Reading an antibody interface with a VanZ-like protein

The target is a VanZ-like domain-containing protein from Sphingomonadales, possibly just one domain of it.

Target sequence: MDIPALYAQLIHEIGDGTGMADSLLHVHAGMAVLLATRVITGRRLSTPVPLLVVALAEFSNELLDRLHYGSWRWGDTSLDIVNTMFWPTMLFVGLRVRNRLERKPAATE

The site spans helical residues, including His12, Glu13, Asp22, Tyr69 and Asp80, and loop residues, including Gly70, Ser71 and Arg73. The binder is an antibody Fv, numbered sequentially along each chain. Its residues are labelled heavy-chain or light-chain; their contact partners belong to the target.

Starting design, our initial working design: VH: QVQLQESGPGLVKPSETLSLTCAVSGYSITNGYWLGWIRQPPGKGLEWIGSIYYNGYTKYNPSLKSRVTISVDTSKNQFSLKLSSVTAADTAVYYCAGLERYYYYGLNWGQGTLVTVSS VL: QSVLTQPPSVSAAPGQKVTISCSGSSSNSYKAYMSWYQQLPGTAPKKLIYDYDKRASGIPDRFSGSKSGTSATLGITGLQTGDEADYYCGTEGYGYKWVFGGGTKLEIK

No binder here has been made or tested; structures and binding effects alike are computed.

Problem. Heavy-chain Tyr103 rests against Tyr69, and light-chain Asp51 forms a salt bridge with Arg73. In which direction does heavy-chain Tyr103→Met + light-chain Asp51→Pro push predicted binding?

Solution. Sharply downward, with no reliable pose. Losing either the aromatic contact or the charge pair could be responsible.

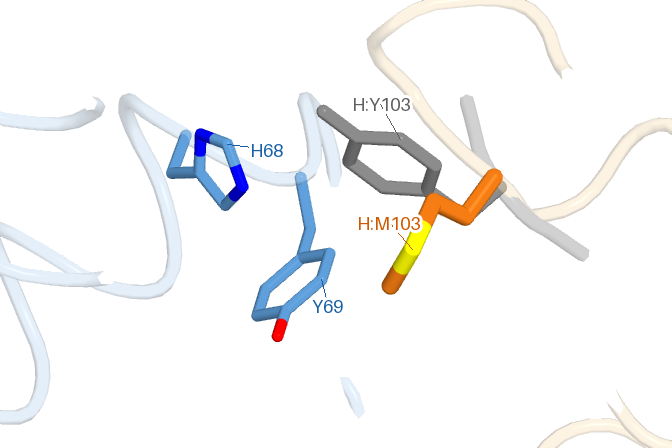
Heavy-chain Tyr103→Met beside target His68 and Tyr69, with the old side chain gray, the new orange and target residues blue. Throughout, dashed lines are the polar contacts of just the one model drawn; the text follows the consensus of the predictions, so the two can differ.

Problem. Heavy-chain Arg101 grazes Leu67 through Gly70, and light-chain Tyr33 lies against Arg73. Does heavy-chain Arg101→His + light-chain Tyr33→Ile hold the target more firmly than the working design?

Solution. No, far less firmly in the prediction, and its placement is uncertain. Histidine shortens the reach, and isoleucine offers Arg73 no aromatic face; either may matter.

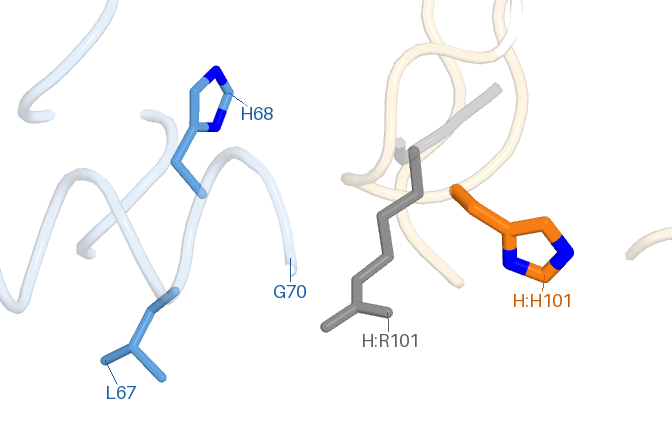
Heavy-chain Arg101→His near target Leu67, His68 and Gly70.

Problem. Heavy-chain Tyr104 touches Ser71, while heavy-chain Arg101 skims the neighbouring stretch. Does heavy-chain Arg101→Thr + Tyr104→Arg leave binding intact?

Solution. No, predicted binding suffers badly, and no convincing pose emerges. Threonine may be too short, or the new arginine may be repelled by target Arg73.

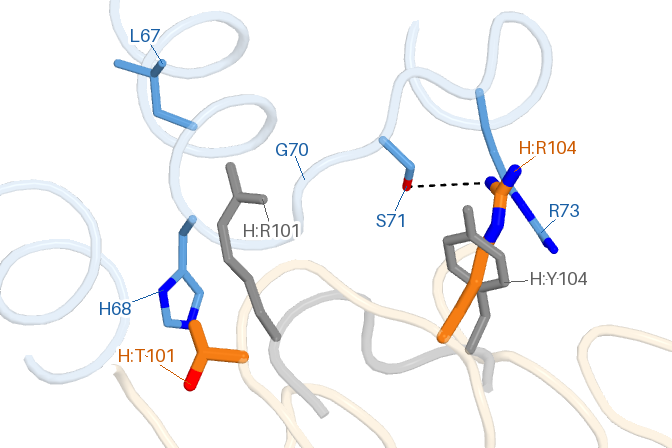
Heavy-chain Arg101→Thr + Tyr104→Arg with target His68, Ser71 and Arg73.

Problem. Light-chain Ala32 has no lasting contact, and light-chain Tyr94 leans on Tyr69. After light-chain Ala32→Pro + Tyr94→Met, does the binder attach better?

Solution. Yes, it is predicted to attach better, and becomes the working design. Light-chain Pro32 hydrogen-bonds to Arg73 through its backbone, Met94 keeps the Tyr69 contact, and Asn28 gains contact with Ala21. Heavy-chain Lys59 loses its bridge to Glu13, and light-chain Tyr96 its bond to the Gln9 backbone. Proline may steady the loop, though neither substitution can be credited alone.

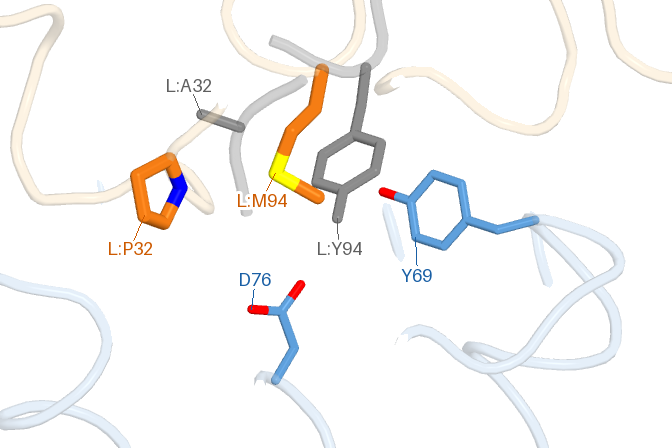
Light-chain Ala32→Pro + Tyr94→Met with target Tyr69 and Asp76.

Problem. Heavy-chain Tyr57 touches Gln9 and hydrogen-bonds to Glu13; heavy-chain Tyr104 now bonds to Ser71 and lies against Arg73. Which way does heavy-chain Tyr57→Lys + Tyr104→Gln move predicted binding?

Solution. Steeply downward, without a trustworthy pose. Both replacements can donate hydrogen bonds, so the missing rings may be the trouble.

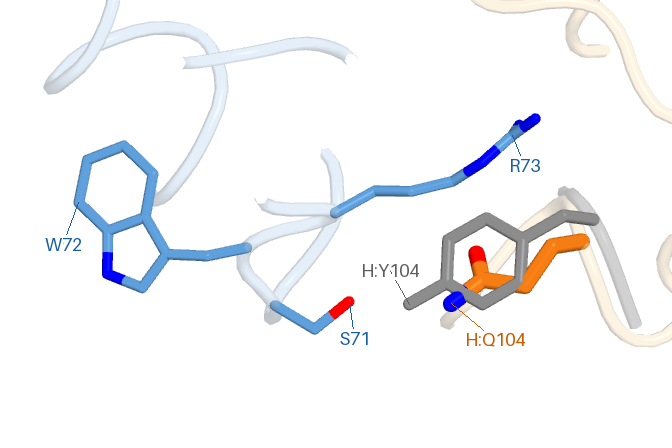
Heavy-chain Tyr104→Gln, overlaid on the earlier pose, near target Ser71, Trp72 and Arg73.

Problem. Heavy-chain Arg101 now hydrogen-bonds to the Leu67 and His68 backbone and contacts Tyr69 and Gly70. Light-chain Pro32 bonds to Arg73. Is the target held more firmly with heavy-chain Arg101→Ile + light-chain Pro32→Ala?

Solution. No, the model has it held less firmly. Light-chain Ala32 keeps the backbone bond, which therefore does not require proline, and heavy-chain Lys59 regains Glu13. Isoleucine only brushes the target and has no side-chain donors, a plausible cause, although losing proline may contribute.

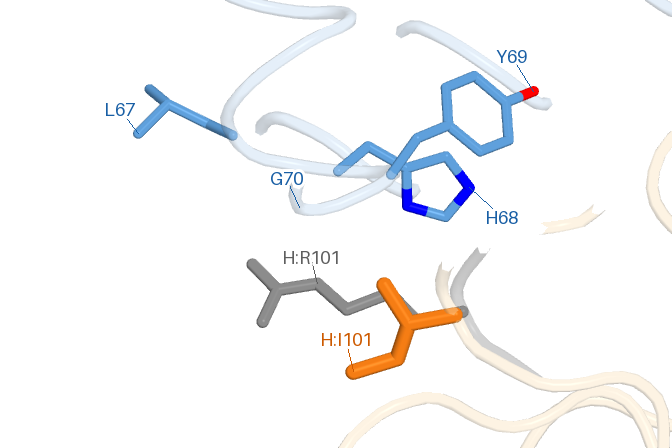
Heavy-chain Arg101→Ile beside target Leu67 through Gly70.

Problem. Light-chain Ser29 grazes Gly15 and Met20 through Asp22, while heavy-chain Arg101 has its bonds to the target backbone. Does binding survive heavy-chain Arg101→Gly + light-chain Ser29→Gly?

Solution. No, it is predicted to weaken greatly, with no dependable pose. Arginine's bonds become impossible, and the glycines may loosen both loops.

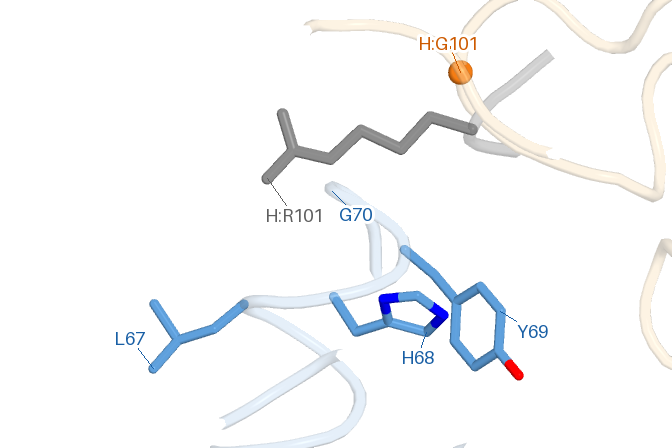
Heavy-chain Arg101→Gly, overlaid on the earlier pose, beside target Leu67 through Gly70.

Problem. Heavy-chain Lys59 now only brushes His12, Glu13 and Asp16, and heavy-chain Arg101 bonds to Leu67 and His68. Does heavy-chain Lys59→Arg + Arg101→His attach better?

Solution. No, far less well by prediction. Yet heavy-chain Arg59 bridges to Glu13 and Asp16, and His101 bonds to the His68 and Gly70 backbone. The Leu67 bond disappears, as does one from heavy-chain Tyr103 to Asp76. These losses hardly explain so large a drop, but added salt bridges evidently guarantee nothing.

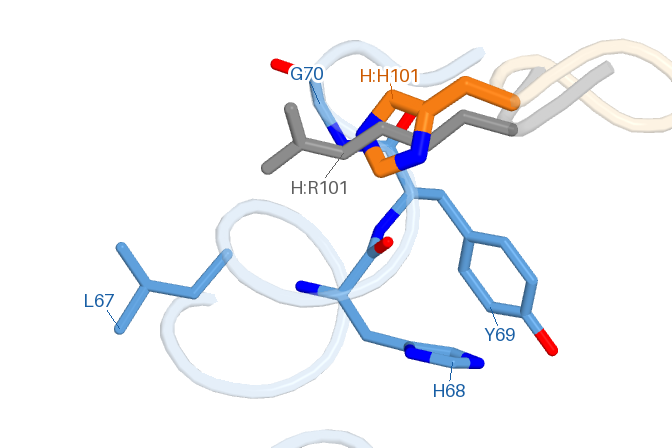
Heavy-chain Arg101→His beside target Leu67 through Gly70.

Problem. Light-chain Lys31 bridges to Asp22 and Asp80 and touches Asp76. Light-chain Tyr96 contacts His12 and bonds to the Ala8 backbone. Where does light-chain Lys31→Asn + Tyr96→Leu send predicted binding?

Solution. Far downward. Leucine retains only the His12 contact, and asparagine scarcely reaches Asp76. Heavy-chain contacts also shift, with Arg101 losing His68 and Tyr69. A short, neutral side chain probably suits this acidic cluster poorly.

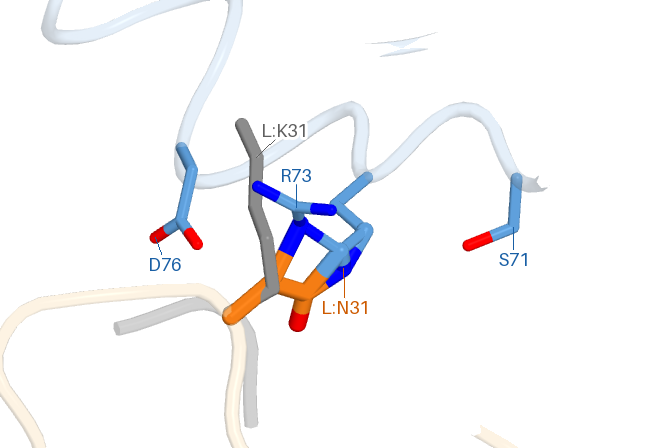
Light-chain Lys31→Asn, with the old binder overlaid on the new pose, near target Ser71, Arg73 and Asp76.

Problem. Heavy-chain Tyr54 touches and hydrogen-bonds to Asp2, while heavy-chain Tyr102 lies against Gly70 and Ser71. Does heavy-chain Tyr54→Leu + Tyr102→Met grip more firmly than the working design?

Solution. Yes, the predicted grip is firmer, and both substitutions join the working design. Heavy-chain Leu54 makes no steady contact, so the Asp2 bond appears dispensable. Heavy-chain Met102 keeps both neighbours and adds a backbone-to-backbone hydrogen bond with Tyr69. Its flexible side chain may let the loop settle closer, though the two effects cannot be separated.

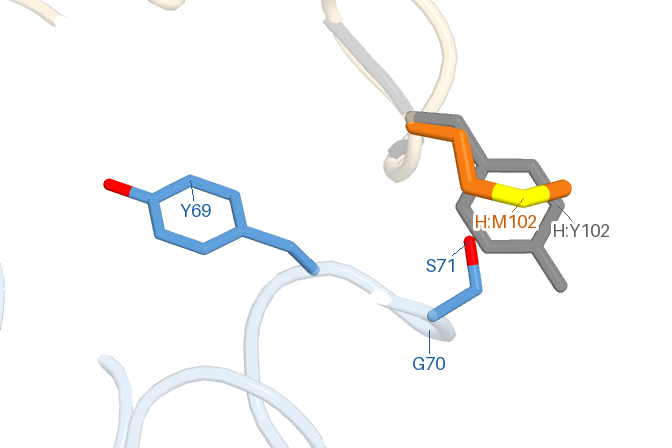
Heavy-chain Tyr102→Met beside target Tyr69, Gly70 and Ser71.

Problem. Light-chain Asn28 touches Ala21 and shares a backbone hydrogen bond with Asp22; light-chain Tyr96 rests on His12. Does light-chain Asn28→Leu + Tyr96→Pro preserve binding?

Solution. No, modelled binding is severely impaired. Neither new residue keeps a steady contact, and heavy-chain Met102 loses its Tyr69 bond, suggesting that the disturbance spreads across the interface.

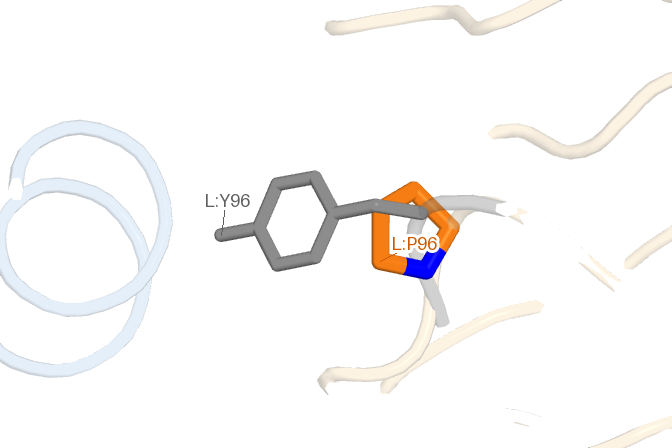
Light-chain Tyr96→Pro, with the old binder overlaid on the new pose and no target residue close enough to draw.

Problem. Light-chain Ser27 has no regular partner, and light-chain Asp51 pairs with Arg73. Is attachment better after light-chain Ser27→Asp + Asp51→Ile?

Solution. No, predicted attachment is much poorer, and the pose is unresolved. Like proline earlier, isoleucine cannot balance Arg73's charge, which points tentatively to that salt bridge.

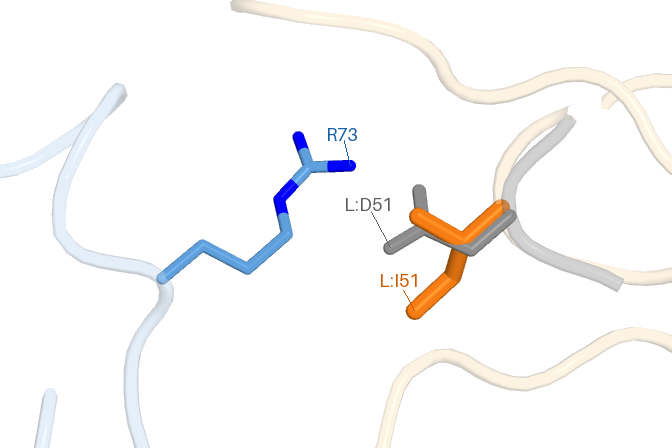
Light-chain Asp51→Ile, overlaid on the earlier pose, beside target Arg73.

Problem. Heavy-chain Tyr53 contacts Ala5 and His68, while light-chain Asn28 meets Ala21 and Asp22. In which direction does heavy-chain Tyr53→Leu + light-chain Asn28→Glu push predicted binding?

Solution. Strongly downward, leaving no credible pose. Leucine may not span the two helical contacts, and glutamate brings negative charge toward Asp22.

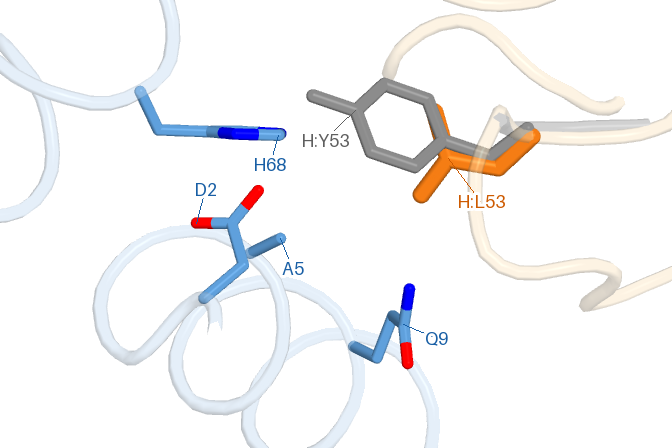
Heavy-chain Tyr53→Leu, overlaid on the earlier pose, near target Ala5, Gln9 and His68.

Problem. Light-chain Ser29 now sits against Gly15, and light-chain Tyr96 against His12. Does light-chain Ser29→Gly + Tyr96→Gln bind the target more firmly?

Solution. No, far less firmly, as computed. Glycine gains a backbone bond with Met20, glutamine touches and bonds to His12, and other contacts appear, but light-chain Asn28 loses both Ala21 and Asp22. A rearranged loop or the missing ring might outweigh the gains.

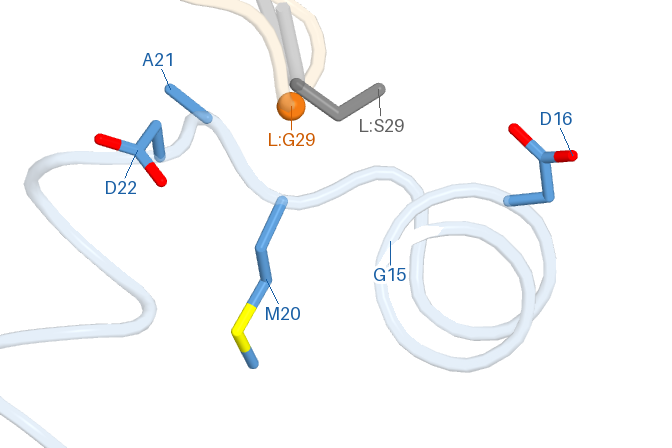
Light-chain Ser29→Gly near target Gly15, Met20, Ala21 and Asp22.

Problem. Heavy-chain Met102 engages Tyr69, Gly70 and Ser71, and light-chain Tyr96 contacts His12. Does heavy-chain Met102→Ser + light-chain Tyr96→Ser leave binding intact?

Solution. No, expected binding falls heavily, and no pose can be trusted. Small serines probably leave both surfaces poorly covered.

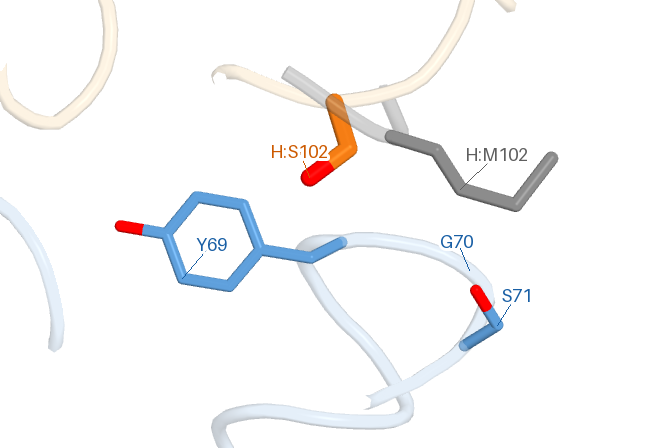
Heavy-chain Met102→Ser, overlaid on the earlier pose, beside target Tyr69, Gly70 and Ser71.

Problem. Heavy-chain Tyr53 rests on Ala5 and His68; heavy-chain Tyr57 touches Gln9 and bonds to Glu13. After heavy-chain Tyr53→Asp + Tyr57→Trp, does the binder attach better?

Solution. No, it is predicted to attach far less well, with its position in doubt. Aspartate trades a broad ring for a charge, and tryptophan is bulkier and lacks the hydroxyl.

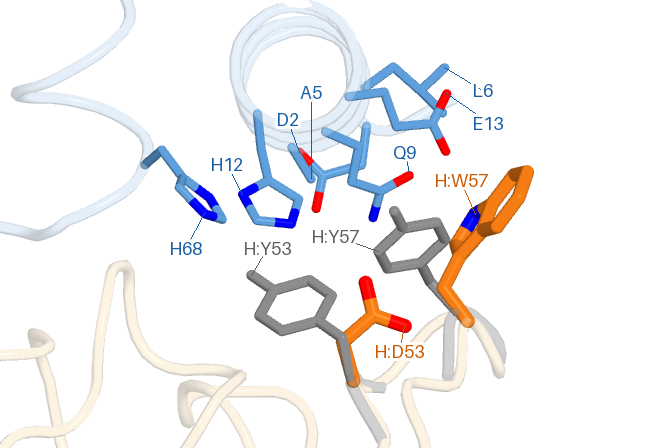
Heavy-chain Tyr53→Asp + Tyr57→Trp, overlaid on the earlier pose, near target Ala5, Gln9, Glu13 and His68.

The best design comes from round ten and carries heavy-chain Tyr54→Leu + Tyr102→Met and light-chain Ala32→Pro + Tyr94→Met. It is predicted to bind far better than the start, with moderate confidence in its interface.

Final design: VH: QVQLQESGPGLVKPSETLSLTCAVSGYSITNGYWLGWIRQPPGKGLEWIGSIYLNGYTKYNPSLKSRVTISVDTSKNQFSLKLSSVTAADTAVYYCAGLERMYYYGLNWGQGTLVTVSS VL: QSVLTQPPSVSAAPGQKVTISCSGSSSNSYKPYMSWYQQLPGTAPKKLIYDYDKRASGIPDRFSGSKSGTSATLGITGLQTGDEADYYCGTEGMGYKWVFGGGTKLEIK

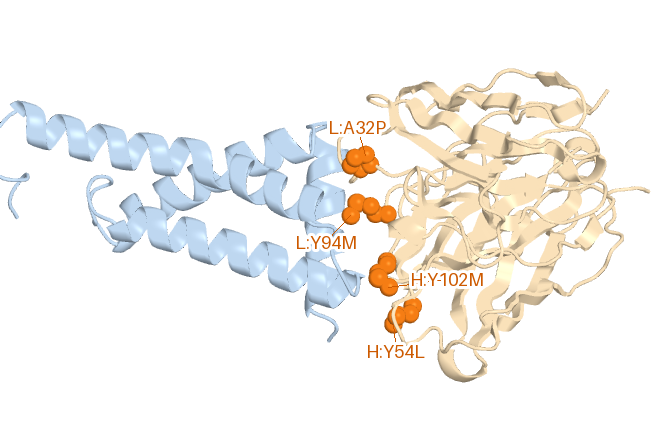
The final complex, with the target pale blue, the binder pale orange and side chains differing from the start as orange spheres.

What does this target want? Because substitutions come in pairs, each preference is an inference. Along Leu67 through Arg73, the predictions favor a long hydrogen-bond donor, heavy-chain Arg101, followed by flexible Met102 and aromatic Tyr103 and Tyr104, supported by light-chain Pro32 and Met94. They favor complementary charges: light-chain Asp51 for Arg73, and light-chain Lys31 for Asp22 and Asp80. Against the helices they favor tyrosine at heavy-chain 53 and 57 and light-chain 96, while compact, polar light-chain Asn28 and Ser29 suit the region from Gly15 to Asp22.

The predictions argue against shortening heavy-chain Arg101, replacing those tyrosines, neutralizing those charges, or accepting a new hydrogen bond or salt bridge at the cost of established contacts.